Q: What chemical problem does this site pose?

A: The target, the putative catalytic core domain of a MazG NTP pyrophosphohydrolase from Caudoviricetes, offers a helix where nonpolar patches sit among charged side chains, beside a polar loop. A binder must cover the former while accommodating the latter. All structures and binding outcomes here come from computation, not measurement.

Q: The target sequence is: MDLNKFAKRAFSNALKRKKITDTSNLGVQGAEALKGLMSEVEEFHKANPCEPSEHLPQYSEEVEELADIAITAFTELYRRGVDIEKVLHEKMKFNEQRT

The starting 78-residue minibinder is: MSREEEFLLEMLAYFFGEENAEEYAEQALDILKGVDLEDLFEQFEEGLEEGDKKKMFEAFDEFVDRLREADAEAEESQ

The two are predicted to dock like this:
């Protein structure tokens, strides 16, 4: 799976669902992105690990919220114009060198 | 710097980090001109003093809603 293409898909969906406003004001979009990420973390905190997701019943509520956190993070990385595969590779390389 | 700008920068610095807060404030200041945010800043400060992160987030959440509304009004004026 190409993570940059996936993130583009996620961003397009966020625009369609009005999670991100189609505006030239980058401050608006930045605030929306932070709000979205914080909201998904709060939903993960409240998720019941023993209950199936309403929308994806093969997964728990907790797993669904973790997926939402990831999707939201990729949406923001795409919005910033970041090559996601490159930044993830470079960060993992740095992390693997930590003591 | 005005009291409103000071509070805006403090809240933005908490959520975006100090190095990003000024840039976000500059991007948003024009559309926030005349928007009353004092109640949100009071809520944020109260939450900060109490260590109540939910109260702080709720203030930021409402700030985003007011920012969206101001942006929409600015675009209608163009």
């Amino acid at each position: 799976m190409d993570l940059n293409k996936f993130a583009k898909r996620a961003f397009s969906n966020a625009l369609k669902r009005k999670k991100i406003t189609d505006t030239s004001n980058l401050g608006v979009q930045g605030a929306e992105a932070l709000k979205g990420l914080m909201s998904e973390v709060e939903e993960f905190h409240k998720a019941n690990p023993c209950e199936p997701s309403e929308h994806l019943p093969q997964y728990s509520e907790e797993v669904e919220e973790l997926a939402d956190i990831a999707i939201t993070a990729f949406t923001e990385l795409y919005r910033r114009g970041v090559d996601i595969e490159k930044v993830l590779h470079e960060k993992m390389k740095f992390n693997e060198q930590r003591t | 710097m005005s009291r409103e700008e000071e509070f805006l920068l403090e809240m933005l610095a908490y959520f975006f980090g100090e190095e990003n807060a000024e840039e976000y404030a500059e991007q948003a200041l024009d559309i926030l001109k005349g928007v009353d945010l004092e109640d949100l800043f009071e809520q944020f400060e109260e939450g900060l003093e109490e260590g109540d992160k939910k109260k702080m987030f709720e203030a930021f959440d409402e700030f985003v809603d007011r920012l969206r509304e101001a942006d929409a009004e600015a675009e209608e004026s163009q």

How do they meet?

A: Binder helices 1, 2 and 4 meet the target helix around Val28, Ala31, Leu34, Lys35 and Met38, and the loop around Thr23. Replacements are always in the binder, and each variant is compared with the working design, the best so far.

Q: What about Gln27 to Arg, Phe60 to Asn and Val64 to Leu? Gln27 hydrogen-bonds to target Asn25 and Gly27, while Phe60 and Val64 cover target Ala31 and Lys35.

A: The variant ranks worse, with no reliable placement on the target. Losing the aromatic ring may uncover nonpolar surface, but any of the three could be responsible.

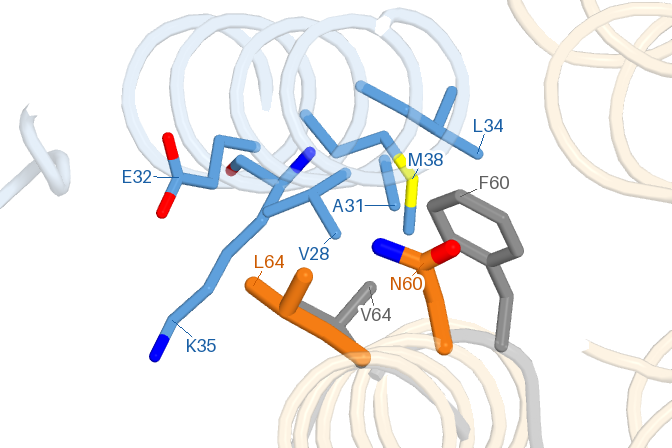
Val64 to Leu and Phe60 to Asn near target Ala31, Leu34 and Lys35, with old side chains gray, new ones orange and target residues blue. Dashes in these pictures mark polar contacts in a single prediction; the text goes by what most predictions agree on, which may be fewer bonds.

Q: And Ala28 to Met with Ala72 to Glu, neither alanine having a steady target contact?

A: Predicted binding is stronger, and both are kept. Met28, in helix 2, reaches target Gly27, plausibly covering surface that glycine leaves open. Glu72 makes no steady contact, though its contribution cannot be separated.

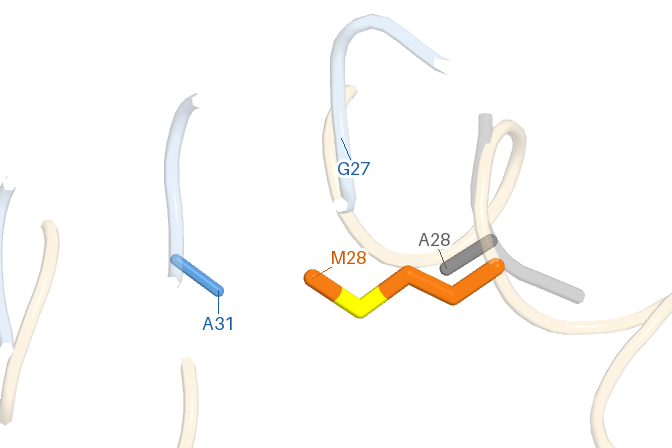
Ala28 to Met near target Gly27 and Ala31.

Q: Asp71, in helix 4, hydrogen-bonds to target Thr23 and lies against target Val28. What does Asp71 to Asn do?

A: It is predicted to be helpful and joins the working design. Both contacts persist, so a neutral amide probably suits Val28's nonpolar neighborhood better than a charge.

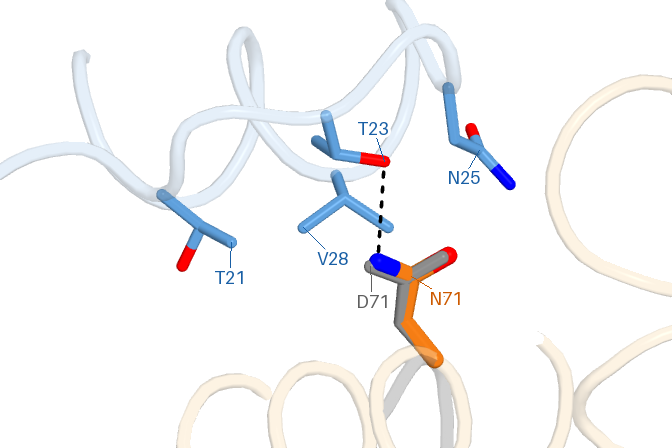
Asp71 to Asn near target Thr23 and Val28.

Q: What of Val64 to Tyr with Asn71 to Tyr? The valine touches target Ala31, Glu32 and Lys35, the asparagine target Thr23 and Val28.

A: Predicted affinity is lower. Both tyrosines retain those partners, and Tyr71 adds target Thr21, but binder Phe15, Phe16 and Gln27 each lose a contact. The bulky rings may shift the binder's seating.

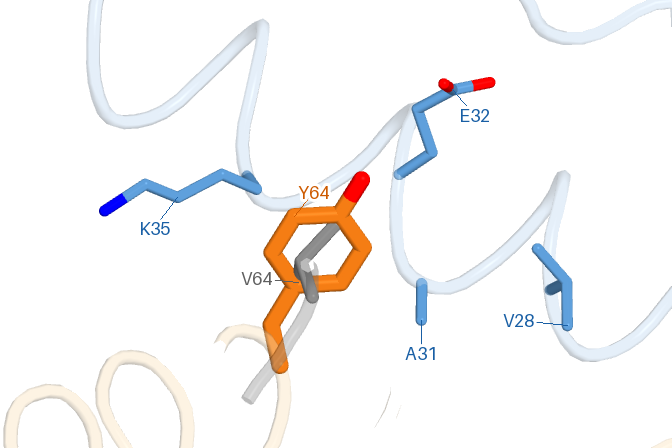
Val64 to Tyr near target Ala31, Glu32 and Lys35.

Q: Phe16, in helix 1, covers target Gly30, Ala31 and Leu34, and Phe57, in helix 4, touches target Met38. How do Phe16 to Tyr and Phe57 to Leu fare?

A: The pair ranks worse, although Tyr16 hydrogen-bonds to the backbone of target Gly30 and Ala31, and Leu57 still meets Met38. Burying a hydroxyl or shrinking the cover over Met38 might outweigh the new bonds.

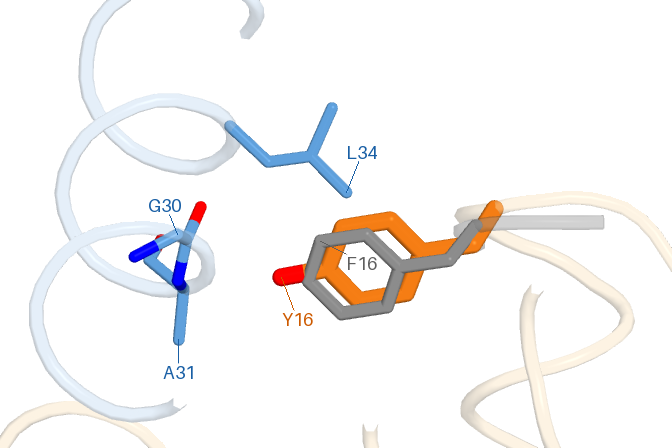
Phe16 to Tyr near target Gly30, Ala31 and Leu34.

Q: And Gln27 to Glu with Asp61 to Thr? Gln27 adjoins target Asn25, Leu26 and Gly27, and Asp61 rests against target Lys35.

A: Predicted binding is weaker. Those contacts survive, and binder Arg68 gains a hydrogen bond to the target's Lys18 backbone, so contacts alone do not explain it.

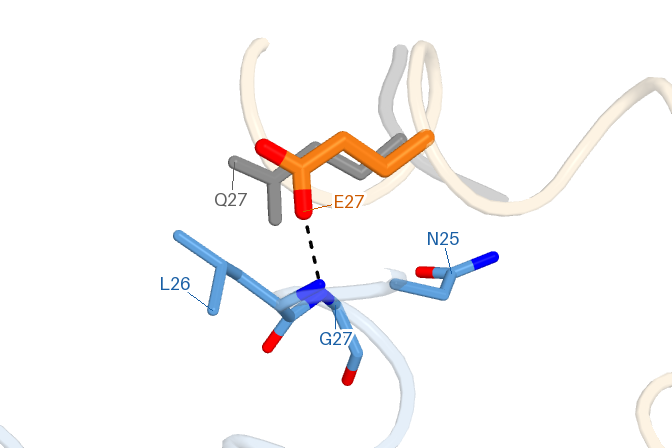
Gln27 to Glu near target Asn25, Leu26 and Gly27.

Q: Consider Met28 to Phe, Ile31 to Gly and Asn71 to Glu. Met28 touches target Gly27, Ile31 grazes target Asn25 and Val28, and Asn71 bonds to target Thr23.

A: The variant ranks far worse and has no trustworthy bound arrangement. Glycine could destabilize helix 2, and glutamate returns a charge beside target Val28, but neither effect is isolated.

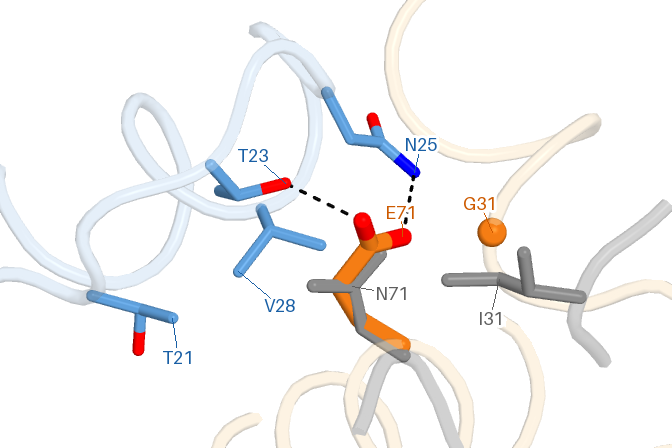
Asn71 to Glu and Ile31 to Gly near target Thr23, Asn25 and Val28.

Q: Arg68, in helix 4, forms a salt bridge with target Glu32. What happens with Arg68 to Tyr?

A: It is predicted to be severely damaging, leaving the binder's placement uncertain. Tyrosine cannot make the salt bridge, and its rigid ring may fit poorly beside the target loop.

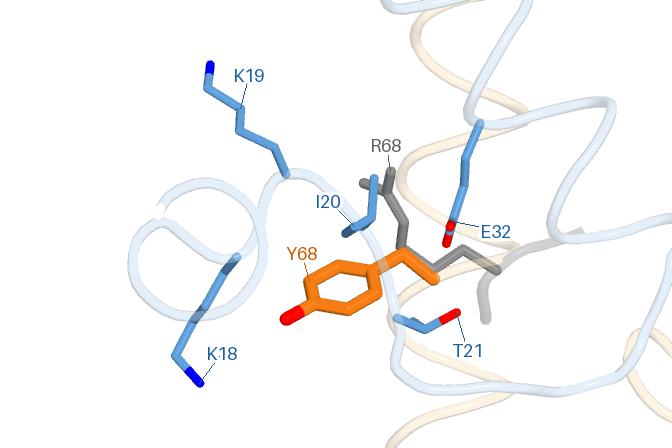
Arg68 to Tyr near target Lys19, Thr21 and Glu32.

Q: What about Val64 to Ile alone, against target Ala31, Glu32 and Lys35?

A: Predicted affinity is lower. Ile64 loses Glu32, binder Asp65 loses its salt bridge to target Lys35, and binder Phe15 leaves target Leu34. Even one extra carbon seems to crowd this spot, consistent with the leucine and tyrosine variants.

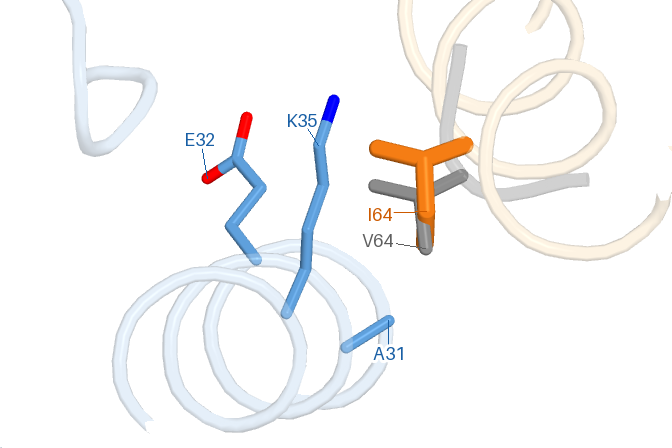
Val64 to Ile near target Ala31, Glu32 and Lys35.

Q: And Tyr24 to Asp, Ile31 to Val and Phe57 to Trp? Tyr24 covers target Gly27 and Gly30, Ile31 skims target Asn25 and Val28, and Phe57 meets target Met38.

A: Predicted binding is much weaker. Trp57 adds target Lys35, but Asp24 has no steady contact, Val31 only brushes Asn25, and binder Phe15 loses target Leu34. Uncovering the glycines is one plausible cause.

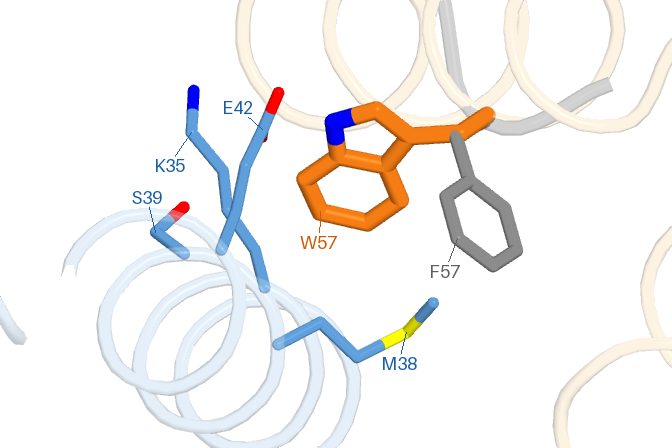
Phe57 to Trp near target Lys35 and Met38.

Q: What of Asp30 to Asn, Asp61 to Glu and Asn71 to Glu? Asp30 has no steady partner, Asp61 touches target Lys35, and Asn71 meets target Thr23 and Val28.

A: This combination ranks worse. Asn30 stays unengaged and Glu61 gains a hydrogen bond to target Ser39. Glu71 holds Thr23 but loses Val28, which fits a preference for a compact, neutral residue without proving it.

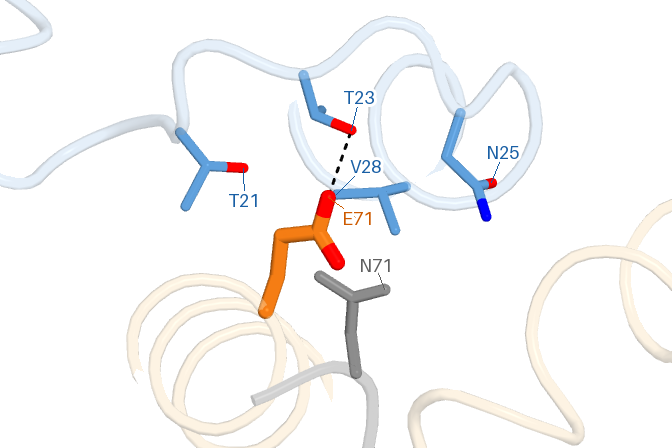
Asn71 to Glu near target Thr23 and Val28.

Q: Leu67, in helix 4, sits against target Val28. How does Leu67 to Ile fare?

A: It is predicted to be harmful, though the contact remains. Branching nearer the backbone may worsen the fit or strain the helix.

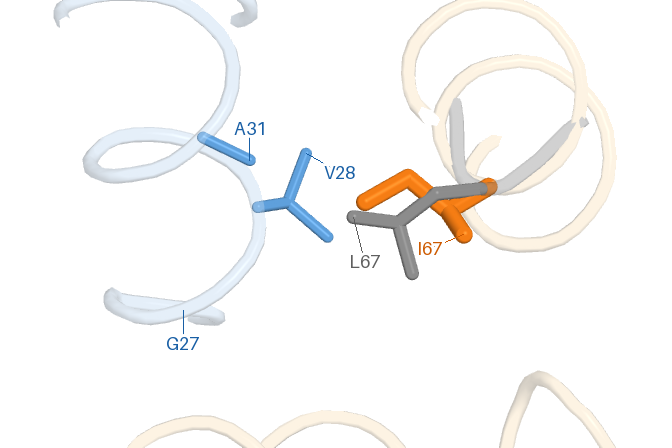
Leu67 to Ile near target Gly27, Val28 and Ala31.

Q: And Leu67 to Asn, facing that same valine?

A: Predicted affinity is far lower, and no dependable complex emerges. An amide probably finds no hydrogen-bond partner on this greasy patch, so polarity appears costlier than altered shape.

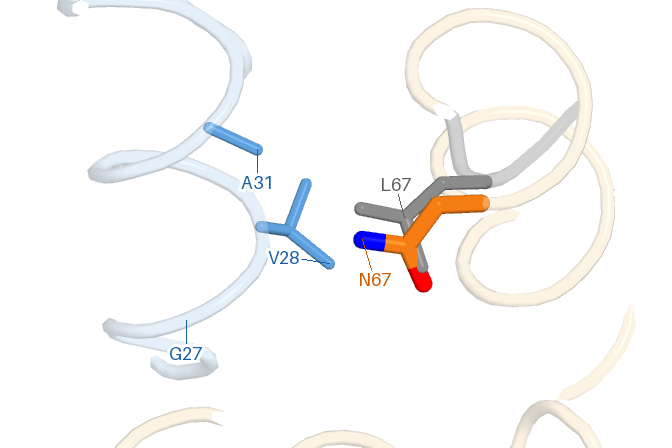
Leu67 to Asn near target Gly27, Val28 and Ala31.

Q: What does Phe16 to Ala do, where the ring covers target Gly30, Ala31 and Leu34?

A: It is predicted to be tolerated, ranking about the same, and Phe16 stays. Ala16 only grazes Leu34, while binder Phe15 and Tyr24 each lose a contact. The ring apparently contributes less than its contacts suggest.

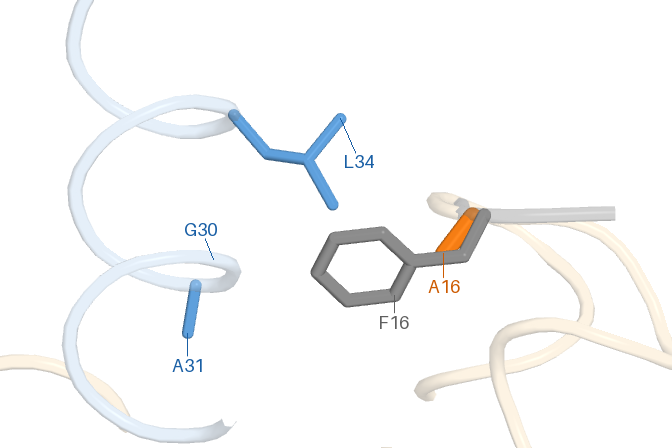
Phe16 to Ala near target Gly30, Ala31 and Leu34.

Q: What about Glu23 to Gly with Asp61 to Ser? Glu23 lacks a steady partner, and Asp61 leans on target Lys35.

A: The variant ranks better and becomes the working design. Gly23 stays out of contact, while Ser61 hydrogen-bonds to Lys35. A small hydroxyl side chain may fit where threonine and glutamate made no such bond, though the credit is shared.

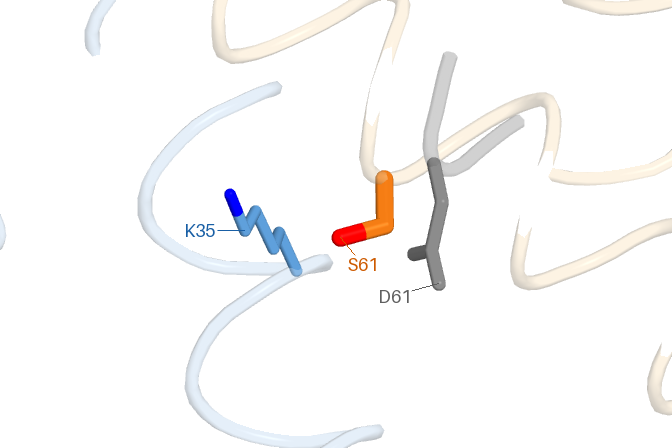
Asp61 to Ser near target Lys35.

Q: And Phe16 to Ile, Lys54 to Phe and Glu75 to Ser? Phe16 covers target Gly30, Ala31 and Leu34, Lys54 lies near the like-charged target Lys46, and Glu75 hydrogen-bonds to target Thr23.

A: Together they are predicted to be very harmful, with no reliable binding position. Since alanine is tolerated at 16, losing that ring alone is an unlikely explanation, and the cause remains unresolved.

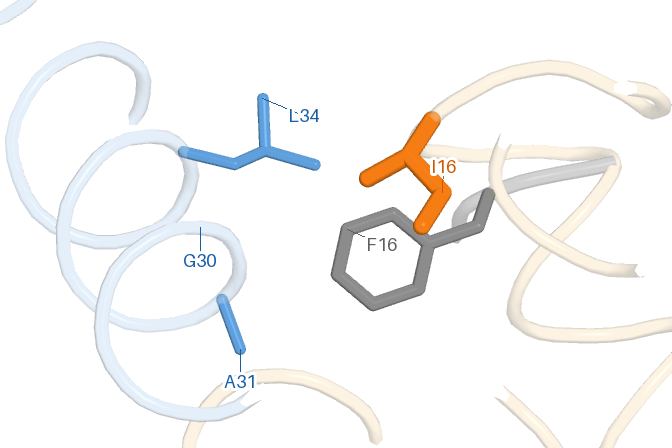
Phe16 to Ile near target Gly30, Ala31 and Leu34.

Q: What of Met28 to Ile, at target Gly27, with Glu75 to Pro, at target Thr23?

A: Predicted binding is far weaker. Ile28 adds target Val28 and binder Arg68 reaches target Ile20, but Pro75 has no steady contact and binder Asn71 loses Val28. Proline may distort the end of helix 4.

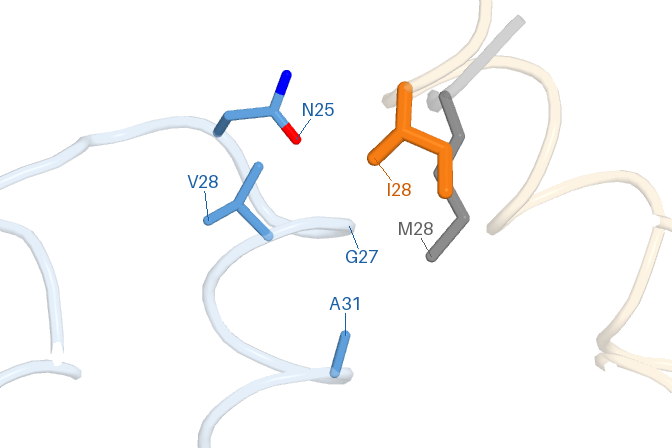
Met28 to Ile near target Gly27 and Val28.

Q: Consider Leu29 to Ile, Arg68 to Ala and Glu75 to Gln. Leu29 has no steady contact, Arg68 now touches target Thr21 and lies near target Lys35, and Glu75 bonds to target Thr23.

A: Predicted affinity is higher, and all three carry forward. Ile29 remains unengaged, Ala68 and Gln75 make only glancing contacts, and binder Phe15 loses target Leu34. Removing arginine may relieve repulsion from Lys35. Arginine is evidently dispensable here, suggesting that tyrosine's earlier cost came from bulk.

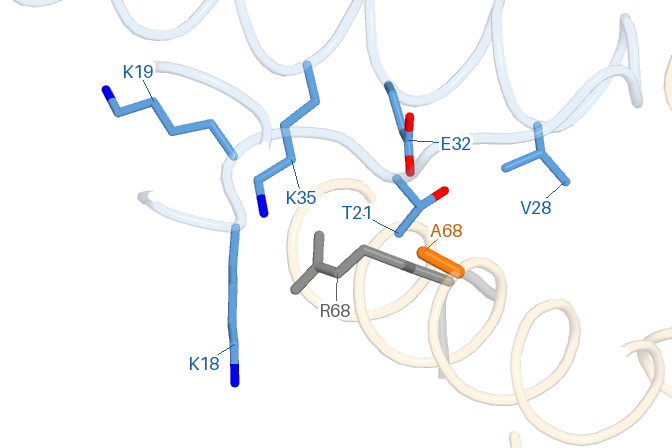
Arg68 to Ala near target Thr21, Glu32 and Lys35.

Q: And Glu4 to Gln in helix 1 with Ala74 to Leu in helix 4, neither in steady contact with the target?

A: The pair is predicted to be advantageous and is retained. Neither new residue engages the target steadily, so contacts offer no explanation.

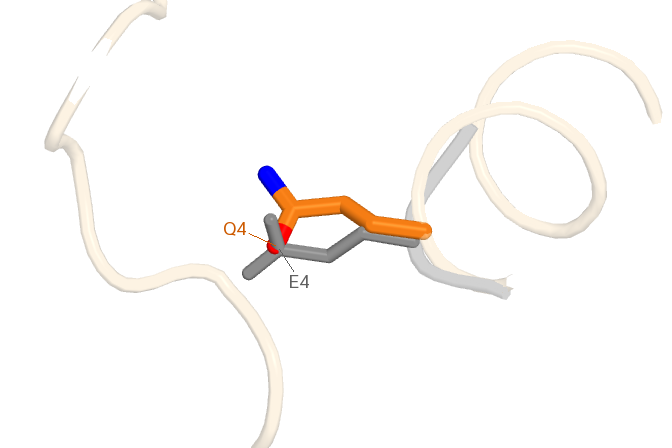
Glu4 to Gln, with no target residue close enough to be drawn.

Q: Which design is best overall?

A: This last working design, which ranks far better than the start and has a confidently predicted interface. It carries Gln4, Gly23, Met28, Ile29, Ser61, Ala68, Asn71, Glu72, Leu74 and Gln75, with Glu72 now touching target Thr21.

Its sequence is: MSRQEEFLLEMLAYFFGEENAEGYAEQMIDILKGVDLEDLFEQFEEGLEEGDKKKMFEAFSEFVDRLAEANEELQESQ

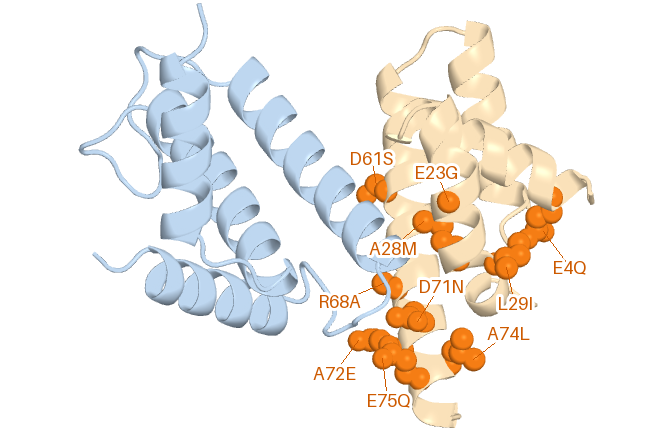
The whole final complex, target pale blue and binder pale orange, with side chains that differ from the start as orange spheres.

Q: What does this target want from a binder?

A: The predictions favor a closely fitted helix 4. Single replacements give the clearest evidence: valine at binder position 64 over target Ala31, leucine at 67 against target Val28, and a neutral amide at 71 bonding to target Thr23.

Less directly, they support binder Tyr24 and Met28 over the target's glycines, Gln27 beside target Asn25, and Phe15, Phe57 and Phe60 over the target's Leu34 and Met38 patch. Target Lys35 is met by binder Asp65 and a small, polar Ser61. Alanine appears sufficient at binder positions 16 and 68.

The predictions disfavor extra bulk at 64, polarity or branching near the backbone at 67, tyrosine at 68 and negative charge at 71, and more tentatively glycine at 31 and proline at 75.